Interviewer: The target is a DUF309 domain-containing protein from Bacillales. What is its site like?

Designer: Mostly helical, with adjoining loops, and a mix of aromatic, aliphatic and charged side chains. All structures and binding effects here are computed, so experiments might show otherwise.

Interviewer: The target sequence is: MYSQAYIDYLVHFHGDRDYFECHELLEEHWKKDERGHRNIIWVGLIQIAVSLYHHRRQNFAGAKRTMQKALAILTKEEENIAQLGLNYPSLLKLLRKQLALIDTYQPYKSINLPIEDPALLRACKQRSTDKQLVWLSASNLQNDAIVHRHSTRDRSDVIEERQANLLAKQNNR

The starting minibinder is: DELAEDAREALDALDSGSSSFSPPLRFAAFFAYVGWEQGSDDFDDGDLSEAERRRLRRVRERLREL

This is the structural model for those sequences.
């Protein structure tokens, strides 16, 4: 059974291509574990999304740096990638091709991660429907809210999440 | 464990003074925390404004105090 955070990461990654939301989902998931028990695989997946965020905004230096870090992590994580229902050789081939495109200043184009577990694919498709997203959509480069993110996100949700986290810490005292 | 929570609170405290943190600054702060946990300081802030770099420096300074 895949975590909801990971399914939602894949849904946003392949649906509305909201790479900032991909980062927020897995950062929150990664931080829930205690130090020493955190799985670096989430950081690797975050680096993929952040690389695409930068590439789409034509920040090739940022896109290259983050993709290089994603590959550095993920080349050591074959078992974790397989446990996440992804095809490991296909993933590395895809990301190395993506790095080469970034390094030669090619324009951004969305990519699709190689999901090989049919149960994961079914969960992602169902969750995409629940969120009114179209699975495997091409990027909408004219959607300023998602491409830039910082100009249109409702800040009340972020404030509520921080307040809930502060209350949870106070209750653990 | 408490260091991880302190680092998150340091980042959130900087955000509470500015709900307008850009996604690049959010990425940079998160990766600064990850690097600090691993004993690395390999972050490039070339895409940040001067104001954003100043905020990132404060995040990094608070991490060093932990």
């Amino acid at each position: 059974m895949y975590s909801q955070a990971y399914i939602d990461y894949l849904v946003h990654f392949h649906g509305d291509r909201d790479y900032f939301e991909c980062h927020e989902l897995l950062e929150e998931h990664w931080k829930k574990d205690e130090r020493g028990h955190r799985n670096i695989i989430w950081v690797g997946l975050i680096q993929i999304a952040v690389s695409l965020y930068h590439h789409r905004r034509q920040n090739f230096a940022g896109a290259k740096r983050t993709m290089q870090k994603a590959l550095a992590i993920l080349t050591k994580e074959e078992e974790n990638i397989a446990q996440l229902g992804l095809n490991y050789p296909s993933l590395l081939k895809l990301l190395r091709k993506q790095l080469a495109l970034i390094d030669t200043y090619q324009p951004y184009k969305s990519i699709n991660l190689p999901i090989e577990d049919p149960a994961l694919l079914r969960a992602c498709k169902q969750r995409s429907t629940d969120k009114q997203l179209v699975w495997l959509s091409a990027s909408n480069l004219q959607n300023d809210a998602i491409v830039h993110r910082h100009s249109t996100r409702d800040r009340s949700d972020v404030i509520e999440e921080r307040q809930a986290n502060l209350l949870a810490k106070q209750n653990n005292r | 464990d408490e260091l991880a929570e302190d680092a998150r609170e340091a980042l959130d405290a900087l955000d509470s003074g500015s709900s307008s943190f850009s996604p690049p600054l959010r990425f940079a702060a998160f990766f600064a925390y990850v690097g600090w946990e691993q004993g690395s300081d390999d972050f490039d802030d070339g895409d940040l404004s001067e104001a954003e770099r100043r905020r990132l420096r404060r995040v990094r300074e608070r991490l060093r105090e932990l």

Each round is compared with the best design so far, the reference. Binder D12 touches target R162, and binder E37 forms salt bridges with target R35 and R38. Is D12R+E37Y harmful or helpful?

Designer: Harmful, as predicted, and no reliable pose emerges. Removing acids near arginines probably costs attraction, but neither substitution can be blamed alone.

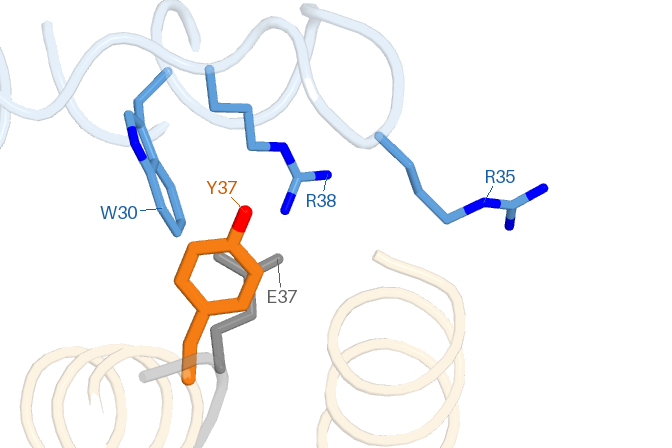
E37Y beside target W30, R35 and R38, with the old side chain gray, the new one orange and target residues blue. Here and below, any dashes link polar atoms that lie close in one sampled model; the discussion ignores those that don't recur across predictions.

Interviewer: F30, in the binder's second helix, rests against target H23, E27, W30 and I46. Should F30W bind worse than the reference?

Designer: No, it is predicted to bind about equally, so the reference stays. Tryptophan keeps those neighbours and adds target V43 in a shifted pose, suggesting room for a larger ring but little reward.

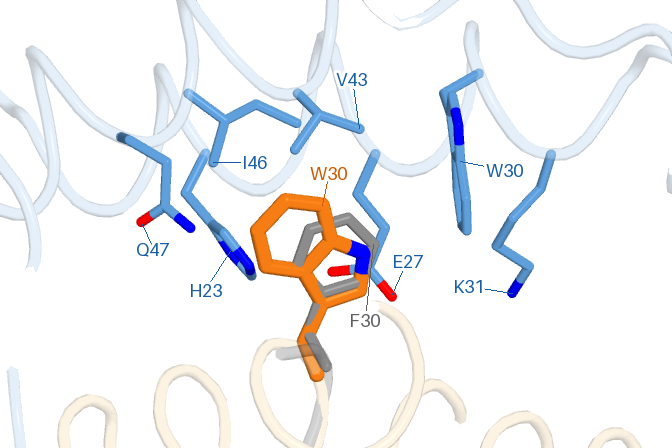
F30W among target H23, E27, W30, V43 and I46.

Interviewer: Binder D1 has no consistent partner, while binder F27 nestles among target F20, H23, V50 and Y53. Does D1E+F27A make the binder less sticky?

Designer: Yes, less sticky in the prediction, with no dependable pose. Losing the ring's hydrophobic packing is the likelier cause, though the substitutions aren't separated.

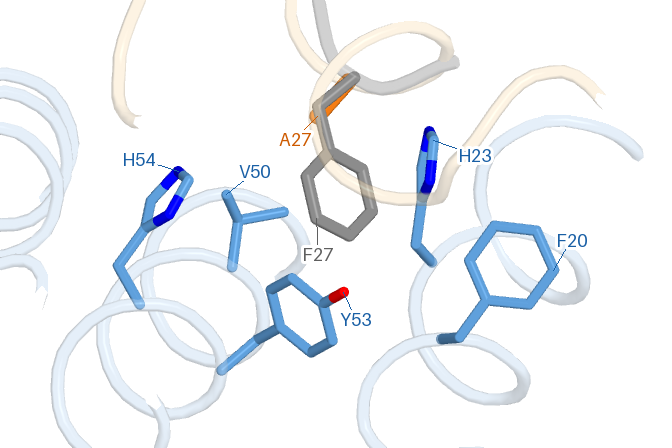
F27A among target F20, H23, V50 and Y53.

Interviewer: P24, early in the binder's second helix, lies against target Y53. Explain what P24L does.

Designer: It enhances predicted binding and joins the reference. Leucine only grazes target Y53 and H54. The pose moves, and binder E37 gains packing against target R38 but loses its salt bridge to target R35. The benefit may come from how the helix sits.

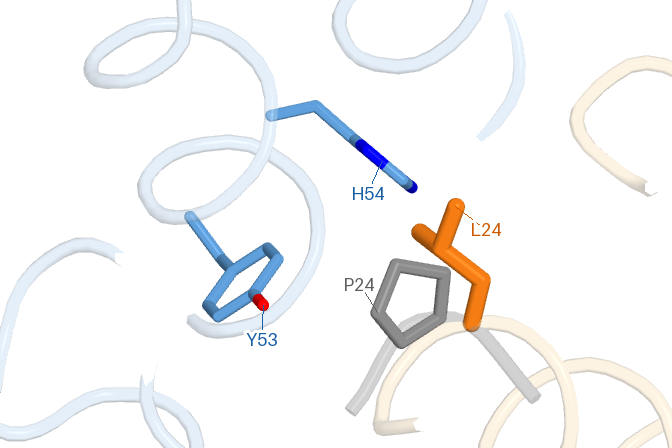
P24L beside target Y53 and H54.

Interviewer: Binder loop residue D44 forms a salt bridge with target R65. Claim: D44E binds better than the reference. Agree or disagree?

Designer: Disagree; it is predicted to bind worse. The longer acid pairs with both target R65 and K69, but binder E37 loses its packing against target R38. The shift in pose may outweigh the added bridge.

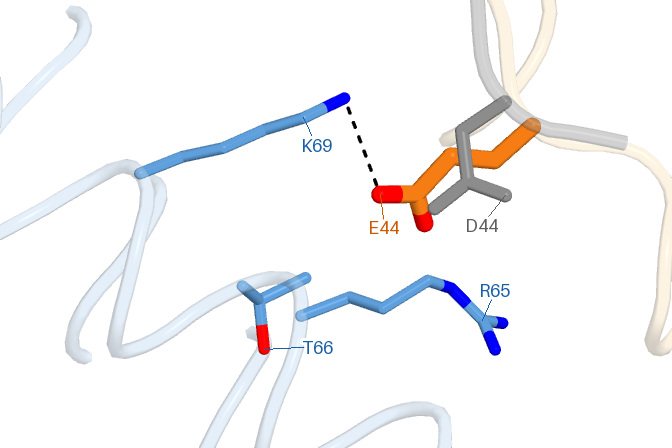
D44E beside target R65 and K69.

Interviewer: Binder F30 now touches target E27, W30, V43 and I46. Does F30V help or harm the complex?

Designer: It harms predicted binding greatly, leaving the pose uncertain. Since tryptophan is tolerated, this surface probably needs a large side chain, and valine falls short.

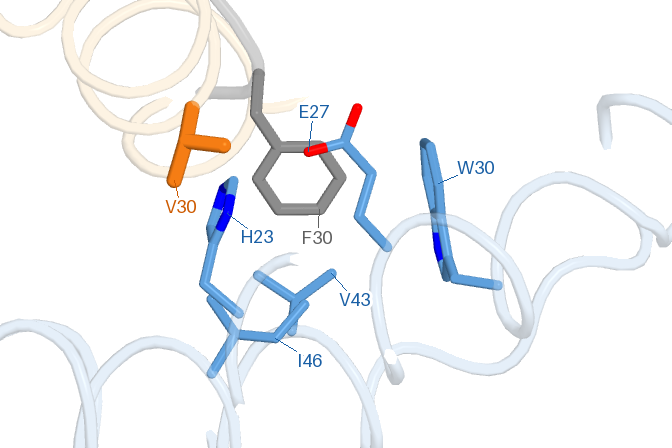
F30V, laid onto the earlier pose, with target E27, W30, V43 and I46.

Interviewer: Binder E37 contacts target W30 and R35 and pairs with target R38. Should we expect weaker binding from E37Q?

Designer: Yes, the prediction is worse than the reference. Glutamine retains only target W30, and binder W36 loses target R35. With size nearly unchanged, the missing charge is the likely cause.

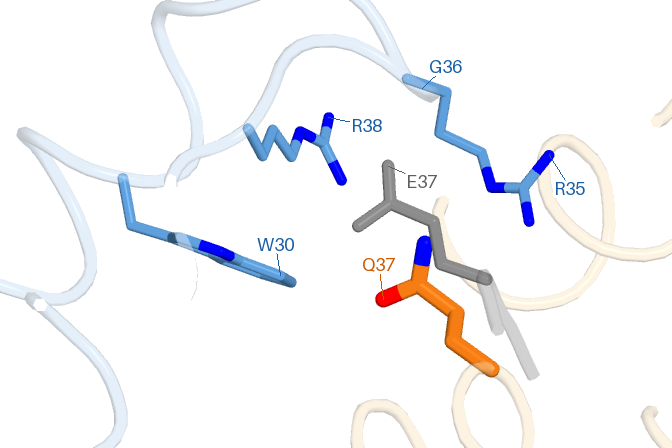
E37Q beside target W30, R35 and R38.

Interviewer: Binder P23 sits against target F20 and Y53. With P23T, is the binder less sticky?

Designer: Yes, far less sticky as modelled, and it has no trustworthy placement. Proline's compact ring may both fit these aromatics and steady the start of the helix.

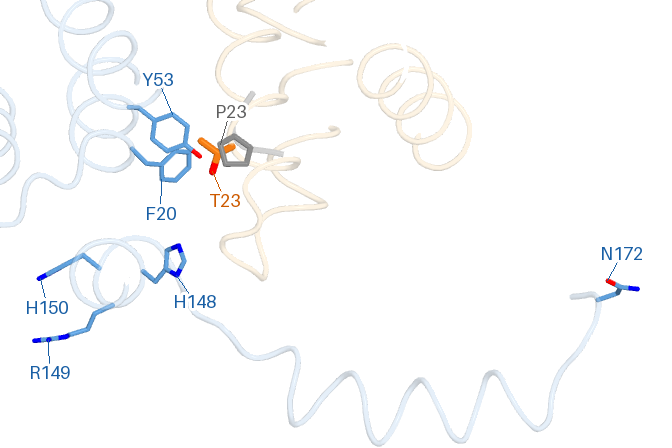
P23T near target F20, Y53 and H150.

Interviewer: Binder F31 leans on target I46, Q47 and V50. What does F31I do to binding?

Designer: It impairs predicted binding. Isoleucine just brushes target Q47, binder P23 and F27 lose target Y53, and binder E37 loses packing against target R38. The branched side chain may seat the helix less well.

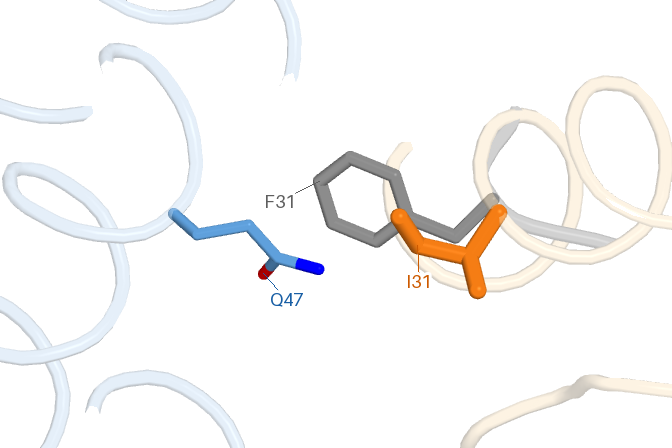
F31I beside target Q47, with the old binder laid onto the new pose.

Interviewer: Binder loop residue G46 skims target R65. Claim: G46A is the better binder. Do you agree?

Designer: I agree; it is predicted to bind better and becomes the reference. Alanine still only skims that arginine. Binder F31 and D44 gain target K69, while F31 leaves target Q47 and V50, and binder P23 leaves target Y53. Being less flexible than glycine, alanine may steady the loop.

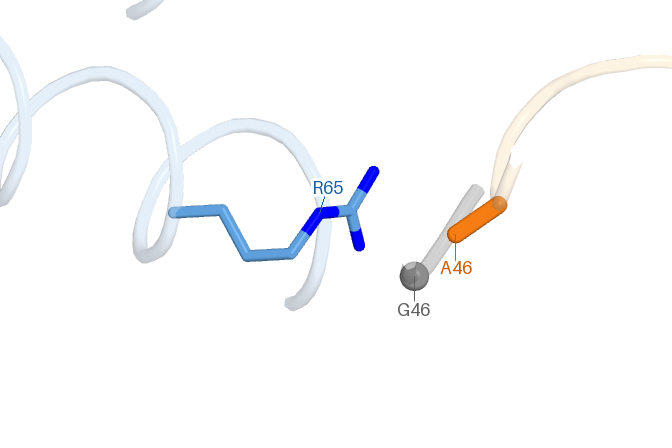
G46A beside target R65.

Interviewer: Binder A29 has no lasting target contact, and binder F31 now rests on target K69. Is A29I+F31D harmful or helpful?

Designer: Helpful in the prediction, so both carry forward. Binder D31 forms a hydrogen bond with target Q47 and a salt bridge with target K69, and binder P23 regains target Y53. Binder I29 finds no steady partner. Aspartate seems suited to these polar neighbours, but its contribution isn't isolated.

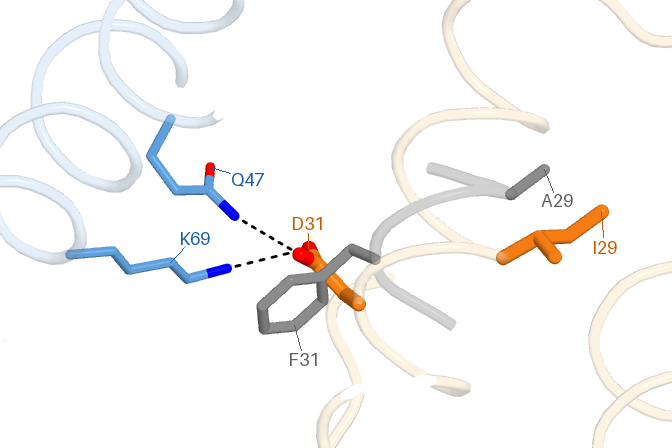
A29I+F31D with target Q47 and K69.

Interviewer: Binder P23 now meets target F20, Y53 and H150. Should P23I bind worse than the reference?

Designer: Yes, far worse as computed. Isoleucine keeps target F20 and Y53 but loses H150. Binder D44 and D47 lose their bridges to target R65, and D47 its hydrogen bond to target N59. Together with threonine's result, this suggests proline's shape matters beyond hydrophobicity.

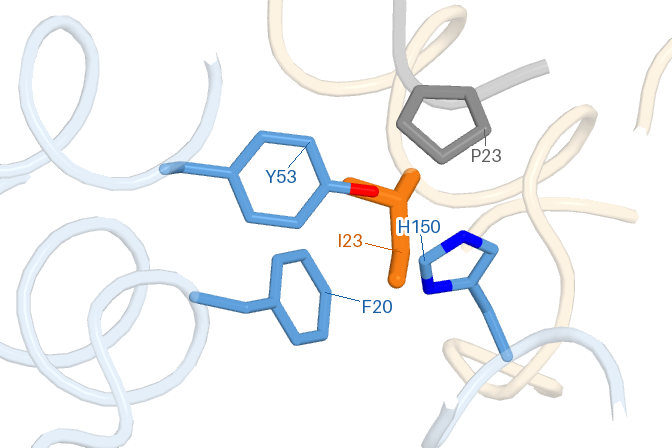
P23I beside target F20, Y53 and H150.

Interviewer: Binder E37 touches target W30 and R35, hydrogen-bonds to the target's G36 backbone and pairs with its R38. Does E37L reduce stickiness?

Designer: Yes, predicted stickiness falls. Leucine scarcely reaches target R38, and binder D31, Y33 and W36 lose contacts with target Q47, K31 and R35, respectively. As with glutamine, this basic loop appears to prefer an acid.

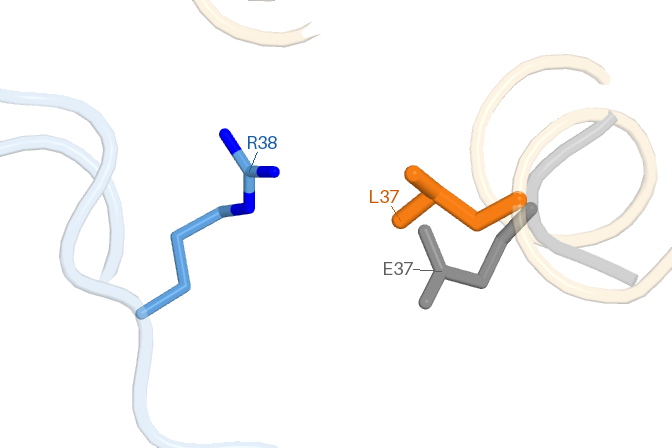
E37L beside target R38, with the old binder laid onto the new pose.

Interviewer: In the binder's loops, S20 has no regular partner and G39 lightly touches target R35. Explain the effect of S20D+G39Q.

Designer: It greatly impairs modelled binding. The pose shifts, yet the aspartate has no steady contact and the glutamine only grazes target R35. The contacts don't explain the loss, and either substitution could be responsible.

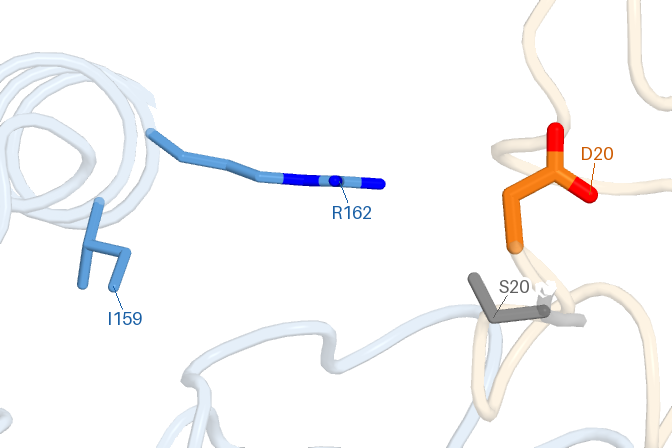
S20D with target I159 and R162.

Interviewer: Binder L24 brushes target Y53 and H54. Claim: reverting with L24P improves on the reference. Agree or disagree?

Designer: Disagree; computed binding is worse. Proline just skims target Y53. Binder P23 gains target R149, but binder E37 loses target W30 and binder D47 its bridge to target R65. Again, leucine seems to help through overall seating.

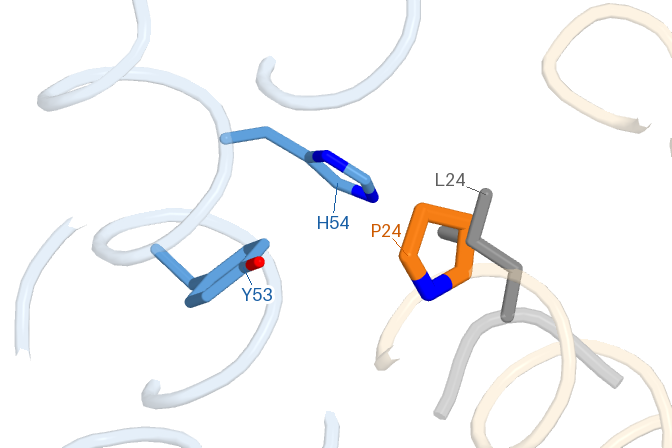
L24P beside target Y53 and H54.

Interviewer: From the same light contact with target Y53 and H54, is L24F harmful or helpful?

Designer: Neither; it is predicted to be roughly neutral, so leucine stays. The ring packs against both, while binder L11 and E37 gain packing against target K31 and R38, respectively. Extra contact here apparently adds little.

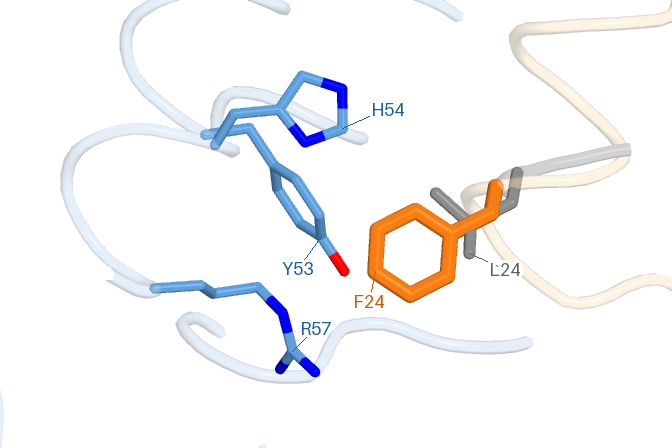
L24F beside target Y53, H54 and R57.

Interviewer: Binder A46 has only glancing contact with target R65. Should A46G bind worse?

Designer: Yes, it is expected to bind far worse than the reference. Glycine makes no steady contact, and binder E37 loses its hydrogen bond to target G36. This fits the idea that alanine restrains the loop.

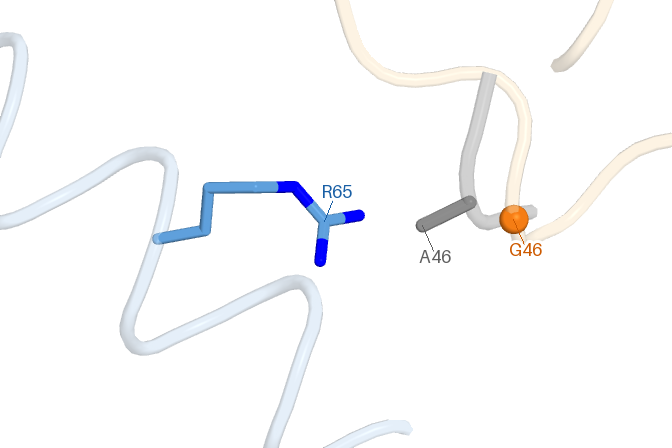
A46G beside target R65.

Interviewer: Binder loop residue D47 hydrogen-bonds to target N59 and pairs with target R65. Is the D47N variant less sticky?

Designer: Yes, less sticky by prediction. Asparagine only grazes target N59, and binder D31 picks up a bridge to target R65. That apparently cannot replace the loop's own charge.

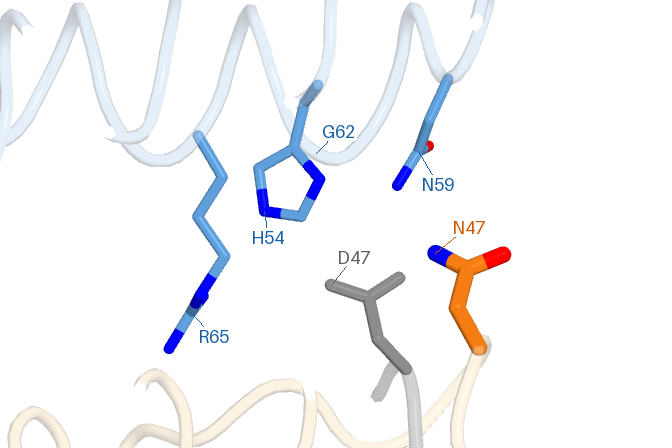
D47N near target N59, G62 and R65.

Interviewer: R8, in the binder's first helix, lies against target K31. What does R8D do to binding?

Designer: It impairs predicted binding. Aspartate finds no steady partner, binder Y33 loses target K31, binder E37 loses target W30, and binder D47 loses its bridge to target R65. An acid might attract lysine, but arginine's reach may matter more.

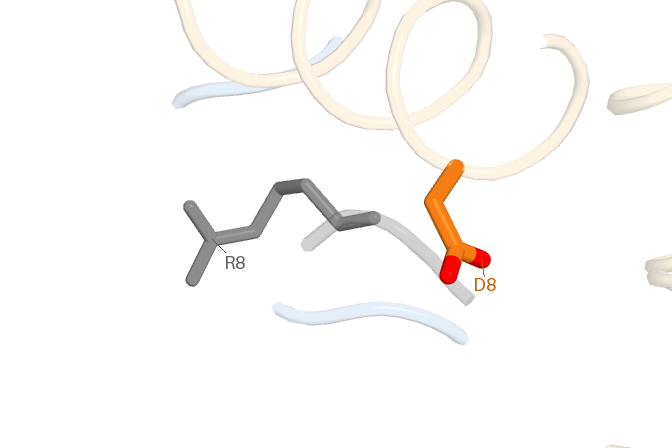
R8D, with the old binder laid onto the new pose and no target residue close enough to draw.

Interviewer: Which design is best overall?

Designer: P24L+A29I+F31D+G46A, predicted to bind far better than the start, with a confidently modelled interface. Its sequence is: DELAEDAREALDALDSGSSSFSPLLRFAIFDAYVGWEQGSDDFDDADLSEAERRRLRRVRERLREL

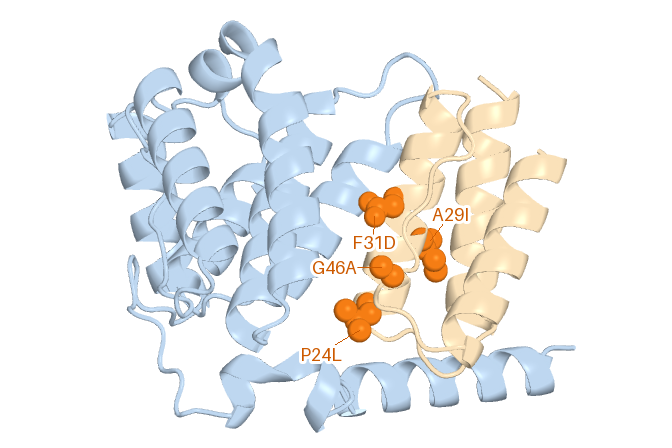
The final complex, with the target pale blue, the binder pale orange and the substituted side chains as orange spheres.

Interviewer: What does this target want from a binder?

Designer: The predictions favor a second helix with a hydrophobic centre: proline at 23 against target F20, Y53 and H150, probably phenylalanine at 27, and a large aromatic at 30 against target W30, V43 and I46. Leucine or phenylalanine suits binder position 24. Binder R26, Y33, V34 and W36 also make contact, though alternatives are untested.

Around that centre, they favor acids facing basic residues: binder E37 at target R38, binder D44 at target R65 and K69, and binder D47 at target R65. Binder D31, introduced with I29, meets target Q47 and K69. They also favor keeping binder R8 and A46.

They disfavor replacing binder P23, shrinking the central aromatics, neutralizing E37 or D47, lengthening D44, restoring glycine at 46, or combining S20D with G39Q. An added contact is no guarantee of better predicted binding, so judge each substitution across the whole interface.